Our target was the lysozyme inhibitor LprI-like N-terminal domain-containing protein from Acetobacter, possibly just one domain of it: MHLQQTVQNIQEKMPGSHLEQLQQMEKTWVLYKNSFCDAEYALYDGASGGPPAHFACLEALTRHHEDELKTTYGRYLD

We started from this antibody Fv, numbered sequentially along each chain: VH: EVQLVESGGGLVQPGGSLRLSCAASGYTISDALNNWVRQAPGKGLEWVGMIVDYLFYDRYNQKFKDRFTISVDKSKNTLYLQMNSLRAEDTAVYYCARFPLRRDDSEPDYWGQGTLVTVSS VL: DIQMTQSPSSLSASVGDRVTITCRASKTISNYLAWYQQKPGKAPKLLIYSASSLQSGVPSRFSGSGSGTDFTLTISSLQPEDFATYYCQQYNRTPYTFGQGTKVEIK

The predicted pose of the binder on its target:
């Protein structure tokens, strides 16, 4: 899982005219992911898998997001 | 061997700013659960916040909201705590600490030695 | 926020005594509780994680018990090197929170 590197690679290669939209989308996605995984974790009130399950949610959404970026922005990746 | 070394503490006036550093060796700081914990003189431990850099996840003790920011510089394998609008009650030893992400195995905590921040006029 | 209340705030005991420290959470934290030992001028040292699991390298005289809201650290036979302040810490949810500490003094 390499989301940081994937985002950095895309930003280095894409036209500056589109960079602002990418950056705004990334900020929004981070807020969504963190809020979603916190909300999901709160449903179990510590009775689920605990911290491992919380971080697994964060990992899963981060992997899915990286896959979406590779599909959408693949033209900017080596 | 895992080591964490804090630096950047010192004397600062109220309203001032200070950036603390925590240099990590023996692990990749971006891949771990990294924390700042502080301890005022003669007082107990207080969690400041954490970052899991590779997951773009951070959380803060709400007491410090908007004044303190945690960040990672991957190229230097270093954790930072940027402290702004400092107050006398922020006087403390600041520790950086690496906790296991899942804490369901035998991975230990690692703590630095601490760095003293004194806020006084 | 989940508040952690330790008791007692301090105690004195002799070498060889059984020492019990309690920690109460304001909300259930399941078993996501750690116990730390801290000596003056040093960083905290993890003793117990997951309420009852002994950290590697920690003497077997230390044990932890409890789940939910009520937790106990026990030192079965106090040794001179156990003079320290002990903290419980919950890691069920952020903000992670510590108890106020229990200072253990050797008579």
């Amino acid at each position: 899982m390499h989301l940081q590197q994937t985002v950095q690679n895309i930003q280095e290669k894409m036209p500056g005219s589109h960079l602002e939209q990418l950056q705004q989308m990334e900020k929004t996605w981070v807020l969504y992911k963190n809020s979603f995984c916190d909300a999901e974790y709160a449903l179990y009130d510590g009775a689920s898998g605990g911290p491992p399950a919380h971080f697994a949610c964060l990992e899963a959404l981060t992997r899915h997001h990286e896959d979406e970026l590779k599909t959408t922005y693949g033209r900017y990746l080596d | 061997e895992v080591q964490l070394v804090e630096s950047g503490g010192g004397l600062v006036q109220p309203g001032g700013s200070l950036r603390l550093s925590c240099a990590a060796s023996g692990y990749t700081i971006s891949d771990a659960l990294n924390n700042w914990v502080r301890q005022a003189p003669g007082k107990g431990l207080e969690w400041v916040g954490m970052i899991v850099d590779y997951l773009f996840y951070d959380r803060y003790n709400q007491k410090f909201k908007d004044r303190f920011t945690i960040s990672v510089d991957k190229s230097k394998n270093t954790l930072y705590l940027q402290m702004n609008s400092l107050r006398a009650e922020d006087t403390a030893v600041y520790y950086c600490a690496r906790f296991p992400l899942r804490r369901d195995d035998s991975e230990p905590d690692y703590w630095g030695q601490g760095t003293l921040v004194t806020v006084s006029s | 926020d989940i508040q952690m209340t330790q008791s007692p705030s301090s105690l004195s005991a002799s070498v060889g005594d059984r020492v019990t420290i309690t920690c109460r959470a304001s909300k259930t934290i399941s078993n996501y509780l750690a116990w730390y030992q801290q000596k003056p001028g040093k960083a905290p040292k993890l003793l117990i994680y997951s309420a009852s699991s002994l950290q590697s390298g920690v003497p077997s005289r230390f044990s932890g018990s409890g789940s939910g809201t009520d937790f106990t650290l026990t030192i079965s036979s106090l040794q001179p090197e156990d003079f320290a302040t002990y903290y419980c810490q919950q890691y069920n949810r952020t903000p992670y929170t510590f108890g106020q500490g229990t200072k253990v003094e050797i008579k």

Nothing here was measured; every structure and every outcome was predicted.

The first design made two heavy-chain swaps, H:Leu101 to Val and H:Arg102 to Tyr, which were predicted to improve binding. H:Leu101 had rested against the target's Phe55 (target residues take no prefix), whereas valine found no lasting contact. H:Arg102 had only grazed Pro52, but tyrosine lay against Pro51, Pro52 and Phe55 and hydrogen-bonded to the Pro51 backbone. Aromatic rings pack well on prolines, which may explain the gain. This design became the incumbent, the one to build on and to beat.

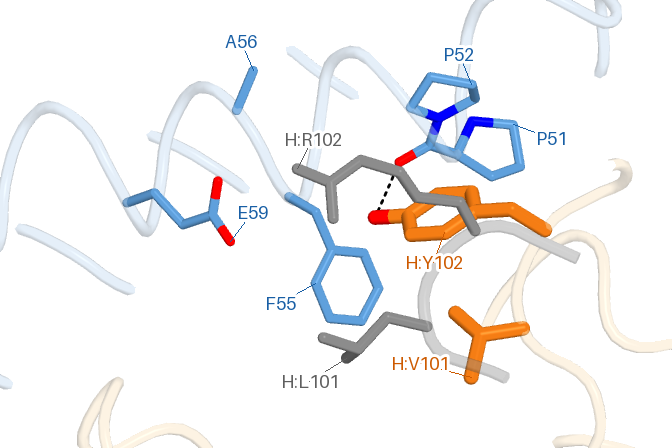
H:Leu101 to Val and H:Arg102 to Tyr near Pro51, Pro52 and Phe55, with old side chains gray, new ones orange and target residues blue. In every panel, a dashed line is a polar contact in that particular model; the text follows the consensus of the predictions, so the two can differ.

Relative to the incumbent, H:Phe56 to Val with H:Tyr102 to Phe made the modelled interaction stronger. Valine gave up Leu3 and Trp29 but kept the packing on Gln4 and Val30 and the backbone hydrogen bonds to Lys33 and Asn34. H:Phe102, lacking the hydroxyl, touched only Pro51 in this model. The contacts did not explain the gain, but both swaps were carried forward.

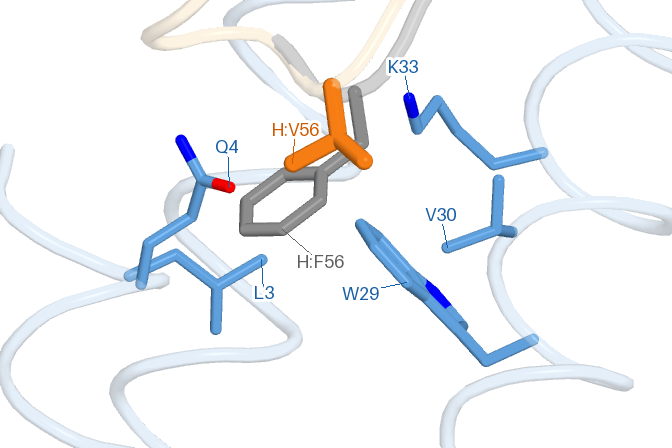
H:Phe56 to Val beside the target's Leu3, Gln4, Trp29 and Val30.

Next came H:Val101 to Asp and, in the light chain, L:Asn92 to Tyr, a variant expected to bind more tightly than the incumbent. H:Val101, which by then touched Phe55, gave way to an aspartate with no steady partner. L:Tyr92 kept asparagine's hydrogen bonds to Tyr41 and Gly46, added one to the Ala47 backbone, and spread over Tyr41, Gly46, Ala47 and Pro51. H:Tyr57 also gained packing on Asp38. Covering that target loop with a broad ring plausibly helped, and this design took over as incumbent.

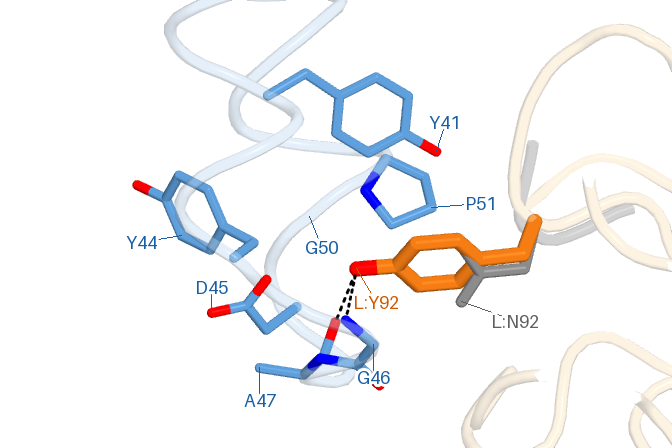
L:Asn92 to Tyr beside the target's Tyr41, Gly46, Ala47 and Pro51.

For H:Tyr57 to Gly with H:Arg103 to Lys, the predicted interface was far worse than the incumbent's. H:Tyr57 had sat among Asn34, Asp38, His54 and Leu58, hydrogen-bonding to Asp38, while H:Arg103 leaned on Phe55. The variant could not be placed reliably, so we can only infer that glycine left an important space empty.

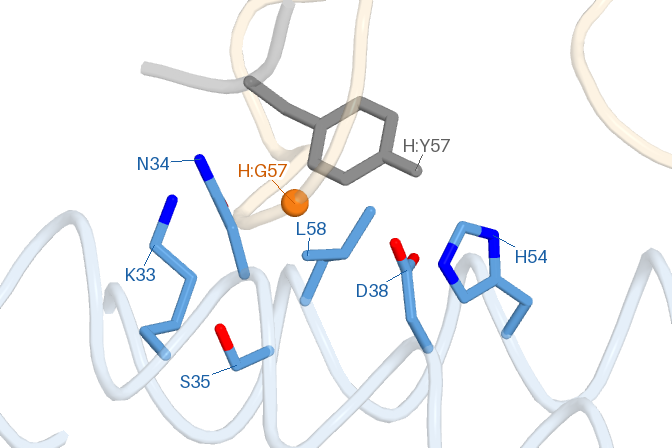
H:Tyr57 to Gly, laid onto the earlier pose, near the target's Asn34, Asp38, His54 and Leu58.

With H:Asp53 to His and H:Tyr57 to Phe, the design ranked far below the incumbent in predicted binding. Histidine preserved the hydrogen bonds to Gln4 and added packing there. Phenylalanine still met Asn34, His54 and Leu58 but let go of Asp38. Elsewhere, H:Val56 lost its bond to Asn34, and L:Tyr92 its packing on Ala47. This suggested that the H:Tyr57 hydroxyl mattered, though histidine could have shared the blame.

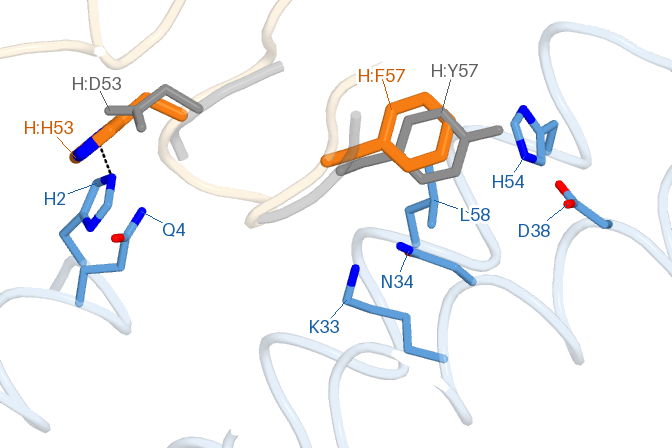
H:Asp53 to His and H:Tyr57 to Phe near the target's Gln4, Asn34, Asp38 and His54.

With H:Tyr57 to Leu and H:Arg103 to Tyr installed, the prediction was a far inferior binder. H:Tyr103 packed against Phe55 as arginine had, but leucine merely brushed Asn34 and Leu58. A new hydrogen bond from H:Asp31 to His2 came with losses elsewhere at Met1, Asn34 and Ala47. Hydrophobicity alone seemed a poor substitute for the reach and hydroxyl of H:Tyr57.

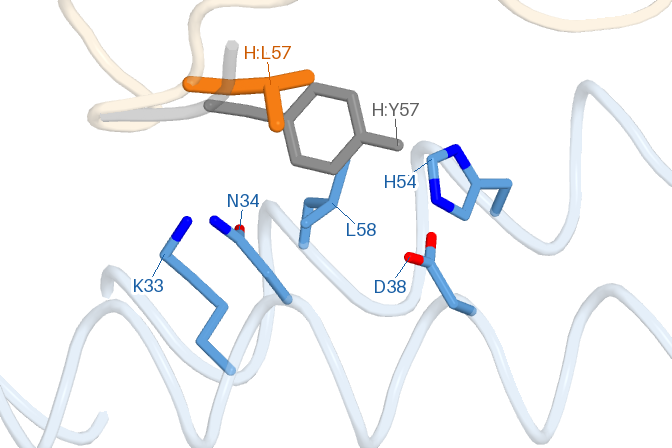
H:Tyr57 to Leu near the target's Asn34, Asp38, His54 and Leu58.

H:Val56 to Phe and H:Phe102 to Arg, both returns to starting residues, were predicted to impair binding. H:Phe56 regained Leu3 and Trp29. Arginine kept Pro51 and Phe55 and traded Pro52 for a hydrogen bond to His54, while L:Tyr92 stopped packing on Ala47. The added contacts apparently did not repay what was lost.

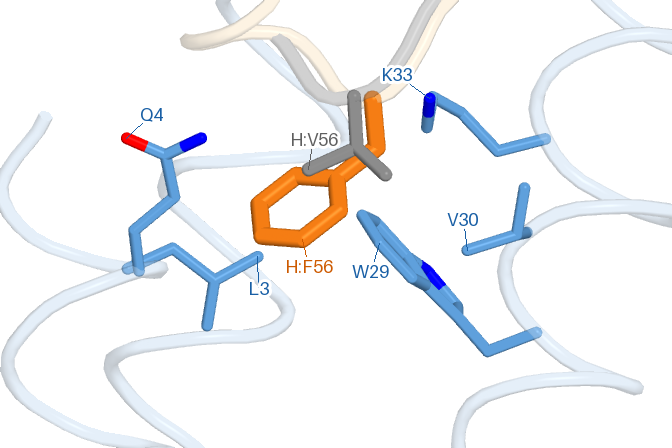
H:Val56 to Phe beside the target's Leu3, Gln4, Trp29 and Val30.

Relative to the incumbent, H:Asp58 to Asn with H:Arg59 to Tyr made the computed interaction much weaker. H:Asp58 had hardly touched Asn34, and asparagine held nothing steadily. H:Arg59, however, had formed a salt bridge with Asp38 and a hydrogen bond to the Asn34 backbone; tyrosine engaged His54 instead. The pose shifted, bringing L:Tyr92 onto Ser48 and Pro52 but parting H:Tyr54 from Glu59, H:Phe102 from Phe55 and L:Thr28 from Gly46. Losing the charge pair seemed the likelier cause.

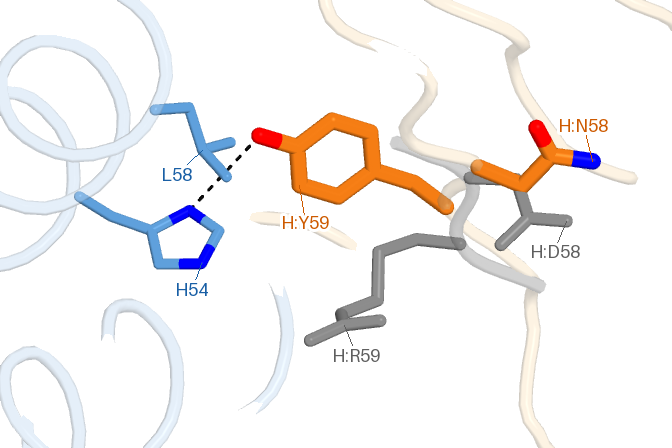
H:Asp58 to Asn and H:Arg59 to Tyr near the target's His54 and Leu58, with the old binder laid onto the new pose.

The variant with H:Phe102 to Ile and L:Tyr32 to Asp was expected to bind far more weakly. In the incumbent, H:Phe102 covered Pro51, Pro52 and Phe55; isoleucine reached only Pro51. L:Tyr32 had packed against Ser48 and Pro51 and bonded to the Ser48 backbone, while aspartate just skimmed Pro51. Stripping both rings from this proline-rich patch probably left it poorly covered.

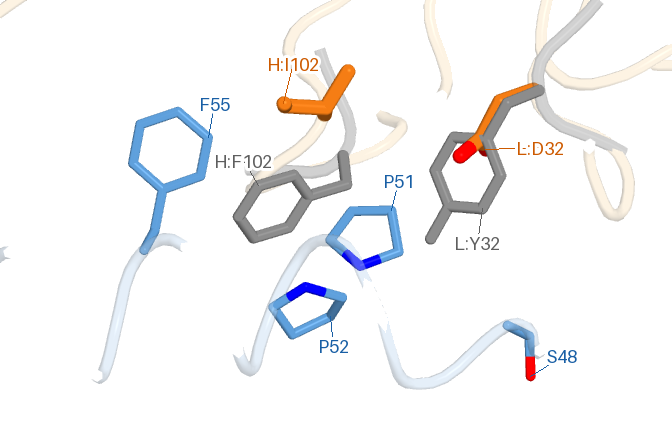
H:Phe102 to Ile and L:Tyr32 to Asp around the target's Ser48, Pro51, Pro52 and Phe55.

For H:Tyr57 to Lys with L:Tyr92 to Gly, the modelled interface was far worse than the incumbent's. No trustworthy pose emerged to show new contacts. Lysine could in principle pair with Asp38, but it lacked the ring that had met His54 and Leu58, and glycine had no side chain to lay over Gly46 and Ala47. Either loss might have been costly.

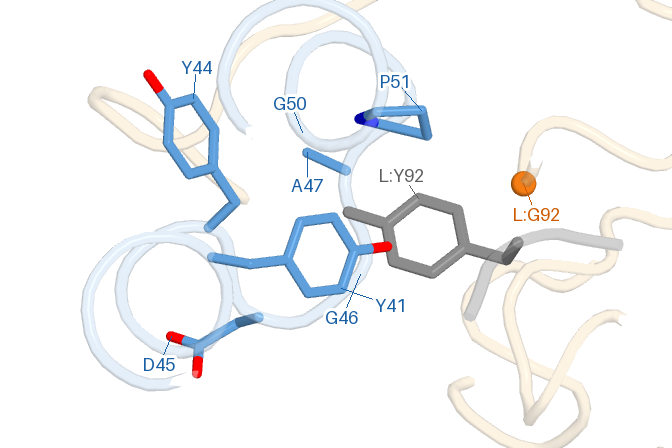
L:Tyr92 to Gly beside the target's Tyr41, Gly46, Ala47 and Pro51.

With H:Tyr57 to Trp and H:Arg59 to Leu, predicted binding fell far below the incumbent's. Both old residues had held Asp38, and neither new one did. In a shifted pose, tryptophan lay on Phe55, Leu58, Glu59 and Thr62, and leucine made only glancing contacts. New bonds formed to Gln4, but H:Asp53 lost its backbone bond there, and H:Tyr54 lost Met1 and Glu59. Asp38 looked like an anchor that set the binder's position.

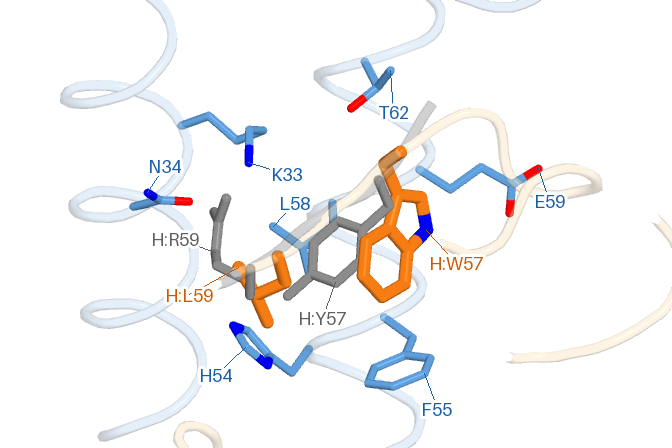
H:Tyr57 to Trp and H:Arg59 to Leu near the target's His54, Phe55, Leu58 and Glu59, with the old binder laid onto the new pose.

With H:Leu55 to Phe and L:Ser30 to Tyr installed, the design was computed to be a much poorer binder. H:Leu55 had nestled against Phe55, Leu58 and Glu59, its backbone bonded to Lys33, and L:Ser30 had touched Ser48. The larger rings may have crowded either site, but there was no dependable pose in which to check.

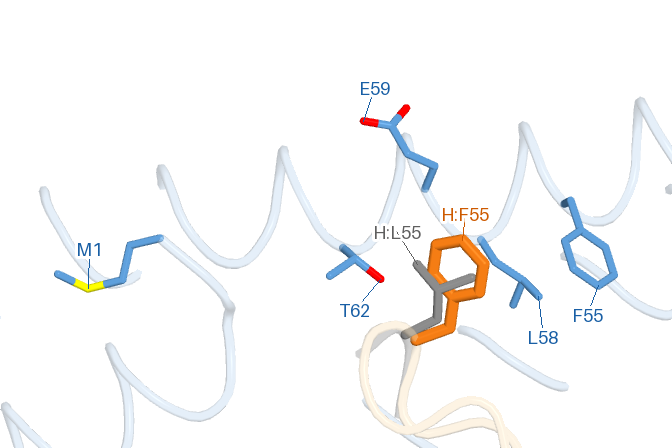
H:Leu55 to Phe among the target's Met1, Phe55, Leu58, Glu59 and Thr62.

H:Arg59 to His with H:Arg103 to Phe was predicted to impair binding. Histidine, shorter and mostly neutral, scarcely reached Asp38, losing the salt bridge and the bond to Asn34. H:Phe103 did not keep arginine's contact with Phe55. This again fitted a need for a long, positive side chain opposite Asp38.

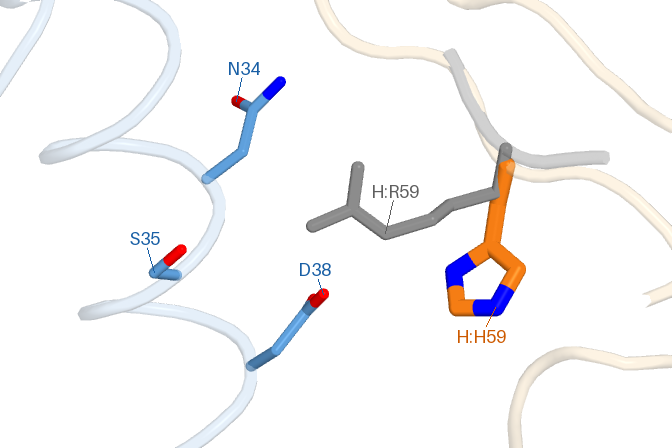
H:Arg59 to His near the target's Asn34, Ser35 and Asp38.

Relative to the incumbent, L:Tyr32 to Pro with L:Arg93 to Asp made the predicted interaction far weaker. Proline abandoned Ser48 and Pro51, whereas L:Asp93 still rested on Tyr41 as arginine had. H:Tyr57 also lost its packing on Asp38. The missing ring offered the simplest explanation, although proline's rigid backbone or the charge reversal could have contributed.

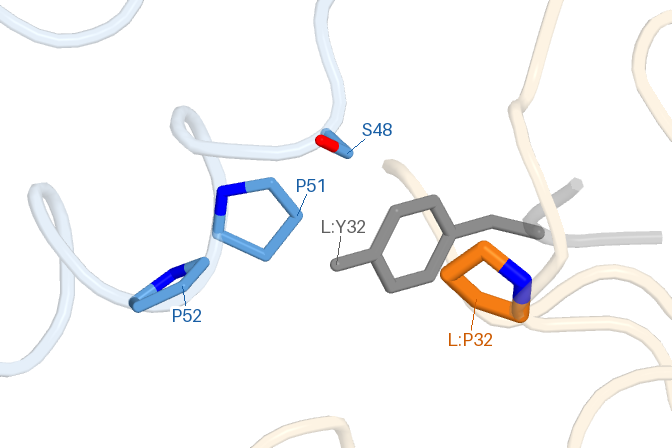
L:Tyr32 to Pro beside the target's Ser48, Pro51 and Pro52.

The variant with H:Asp58 to Asn and L:Tyr32 to Leu was expected to bind more weakly than the incumbent. Asparagine grazed Asn34 just as aspartate had. Leucine held Pro51 but lost both the packing and the hydrogen bond at Ser48. Keeping Pro51 may explain why the setback was milder than with aspartate or proline here, though the accompanying swaps differed.

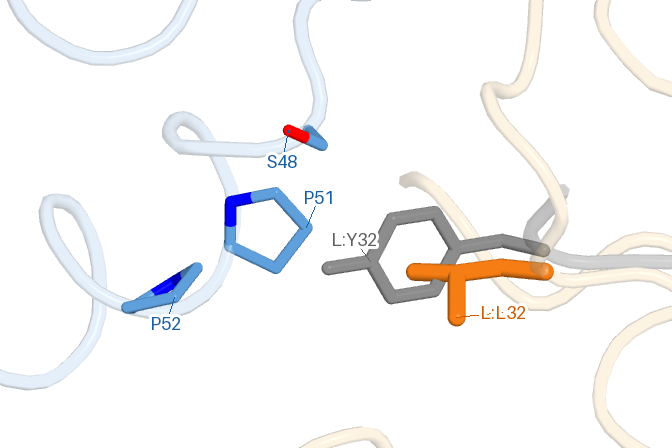
L:Tyr32 to Leu beside the target's Ser48, Pro51 and Pro52.

For H:Val56 to Tyr with H:Phe102 to Lys, the computed interface was far worse than the incumbent's. Tyrosine added Leu3 and a bond to the Gln4 backbone, while lysine kept Pro51 and Phe55 but missed Pro52. Gln4 gained a bond from H:Lys74 and lost the one from the H:Asp53 backbone, and L:Tyr92 no longer packed on Ala47. Once more, enlarging H:Val56 came together with putting a charge in place of H:Phe102, so their effects could not be separated.

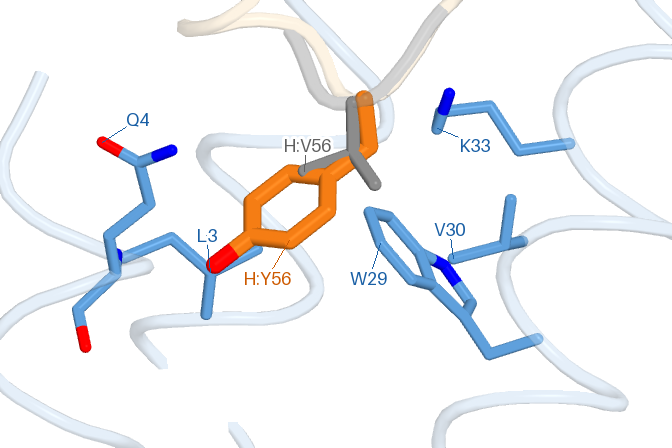
H:Val56 to Tyr beside the target's Leu3, Gln4, Trp29 and Val30.

With H:Phe102 to Arg and L:Tyr92 to Asn, the design ranked far below the incumbent in predicted binding. Arginine left the prolines and Phe55 to hydrogen-bond with Tyr41, and asparagine retained only faint contact with Tyr41 and Gly46. The earlier return to H:Arg102, with L:Tyr92 intact, had cost less, hinting that the tyrosine mattered in its own right.

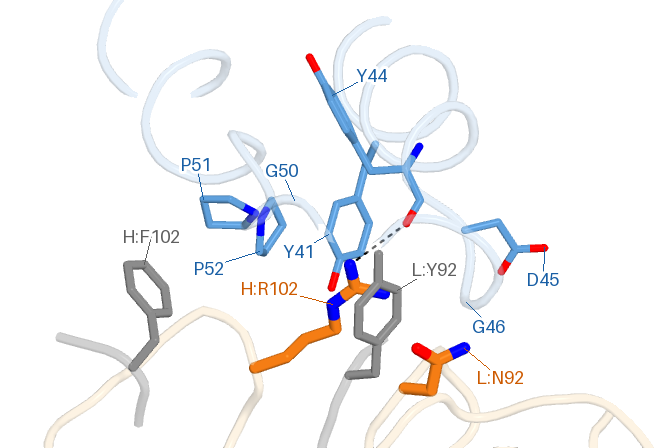
H:Phe102 to Arg and L:Tyr92 to Asn near the target's Tyr41, Gly46, Pro51 and Pro52.

The best overall was therefore the third design, predicted to bind far better than the start. It carried H:Phe56 to Val, H:Leu101 to Asp, H:Arg102 to Phe and L:Asn92 to Tyr: VH: EVQLVESGGGLVQPGGSLRLSCAASGYTISDALNNWVRQAPGKGLEWVGMIVDYLVYDRYNQKFKDRFTISVDKSKNTLYLQMNSLRAEDTAVYYCARFPDFRDDSEPDYWGQGTLVTVSS VL: DIQMTQSPSSLSASVGDRVTITCRASKTISNYLAWYQQKPGKAPKLLIYSASSLQSGVPSRFSGSGSGTDFTLTISSLQPEDFATYYCQQYYRTPYTFGQGTKVEIK

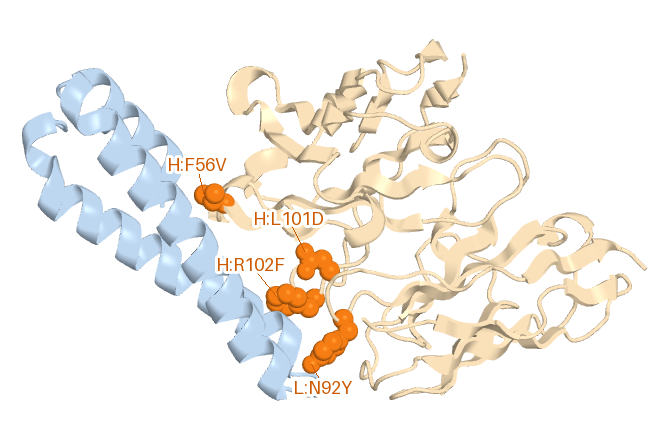
The whole final complex, with the target pale blue, the binder pale orange and side chains that differ from the start as orange spheres.

So what did this target want? Swaps always came in pairs, so each preference remained an inference. In the second heavy-chain CDR loop, the predictions favored a hydroxyl-bearing ring at H:Tyr57 and a long positive side chain at H:Arg59, both holding Asp38. Beside them, they favored modest aliphatic residues at H:Leu55 and H:Val56, with H:Asp53 and H:Tyr54 hydrogen-bonding to Gln4 and Glu59.

Along the target's stretch from Gly46 to Phe55, they favored aromatic rings: H:Phe102 over the prolines, and L:Tyr32 and L:Tyr92 combining packing with hydrogen bonds to the target's backbone. H:Asp101 needed no steady contact. The things to avoid, by these predictions, were releasing Asp38, adding bulk at H:Leu55 or H:Val56, and trading those rings for small, aliphatic or charged side chains.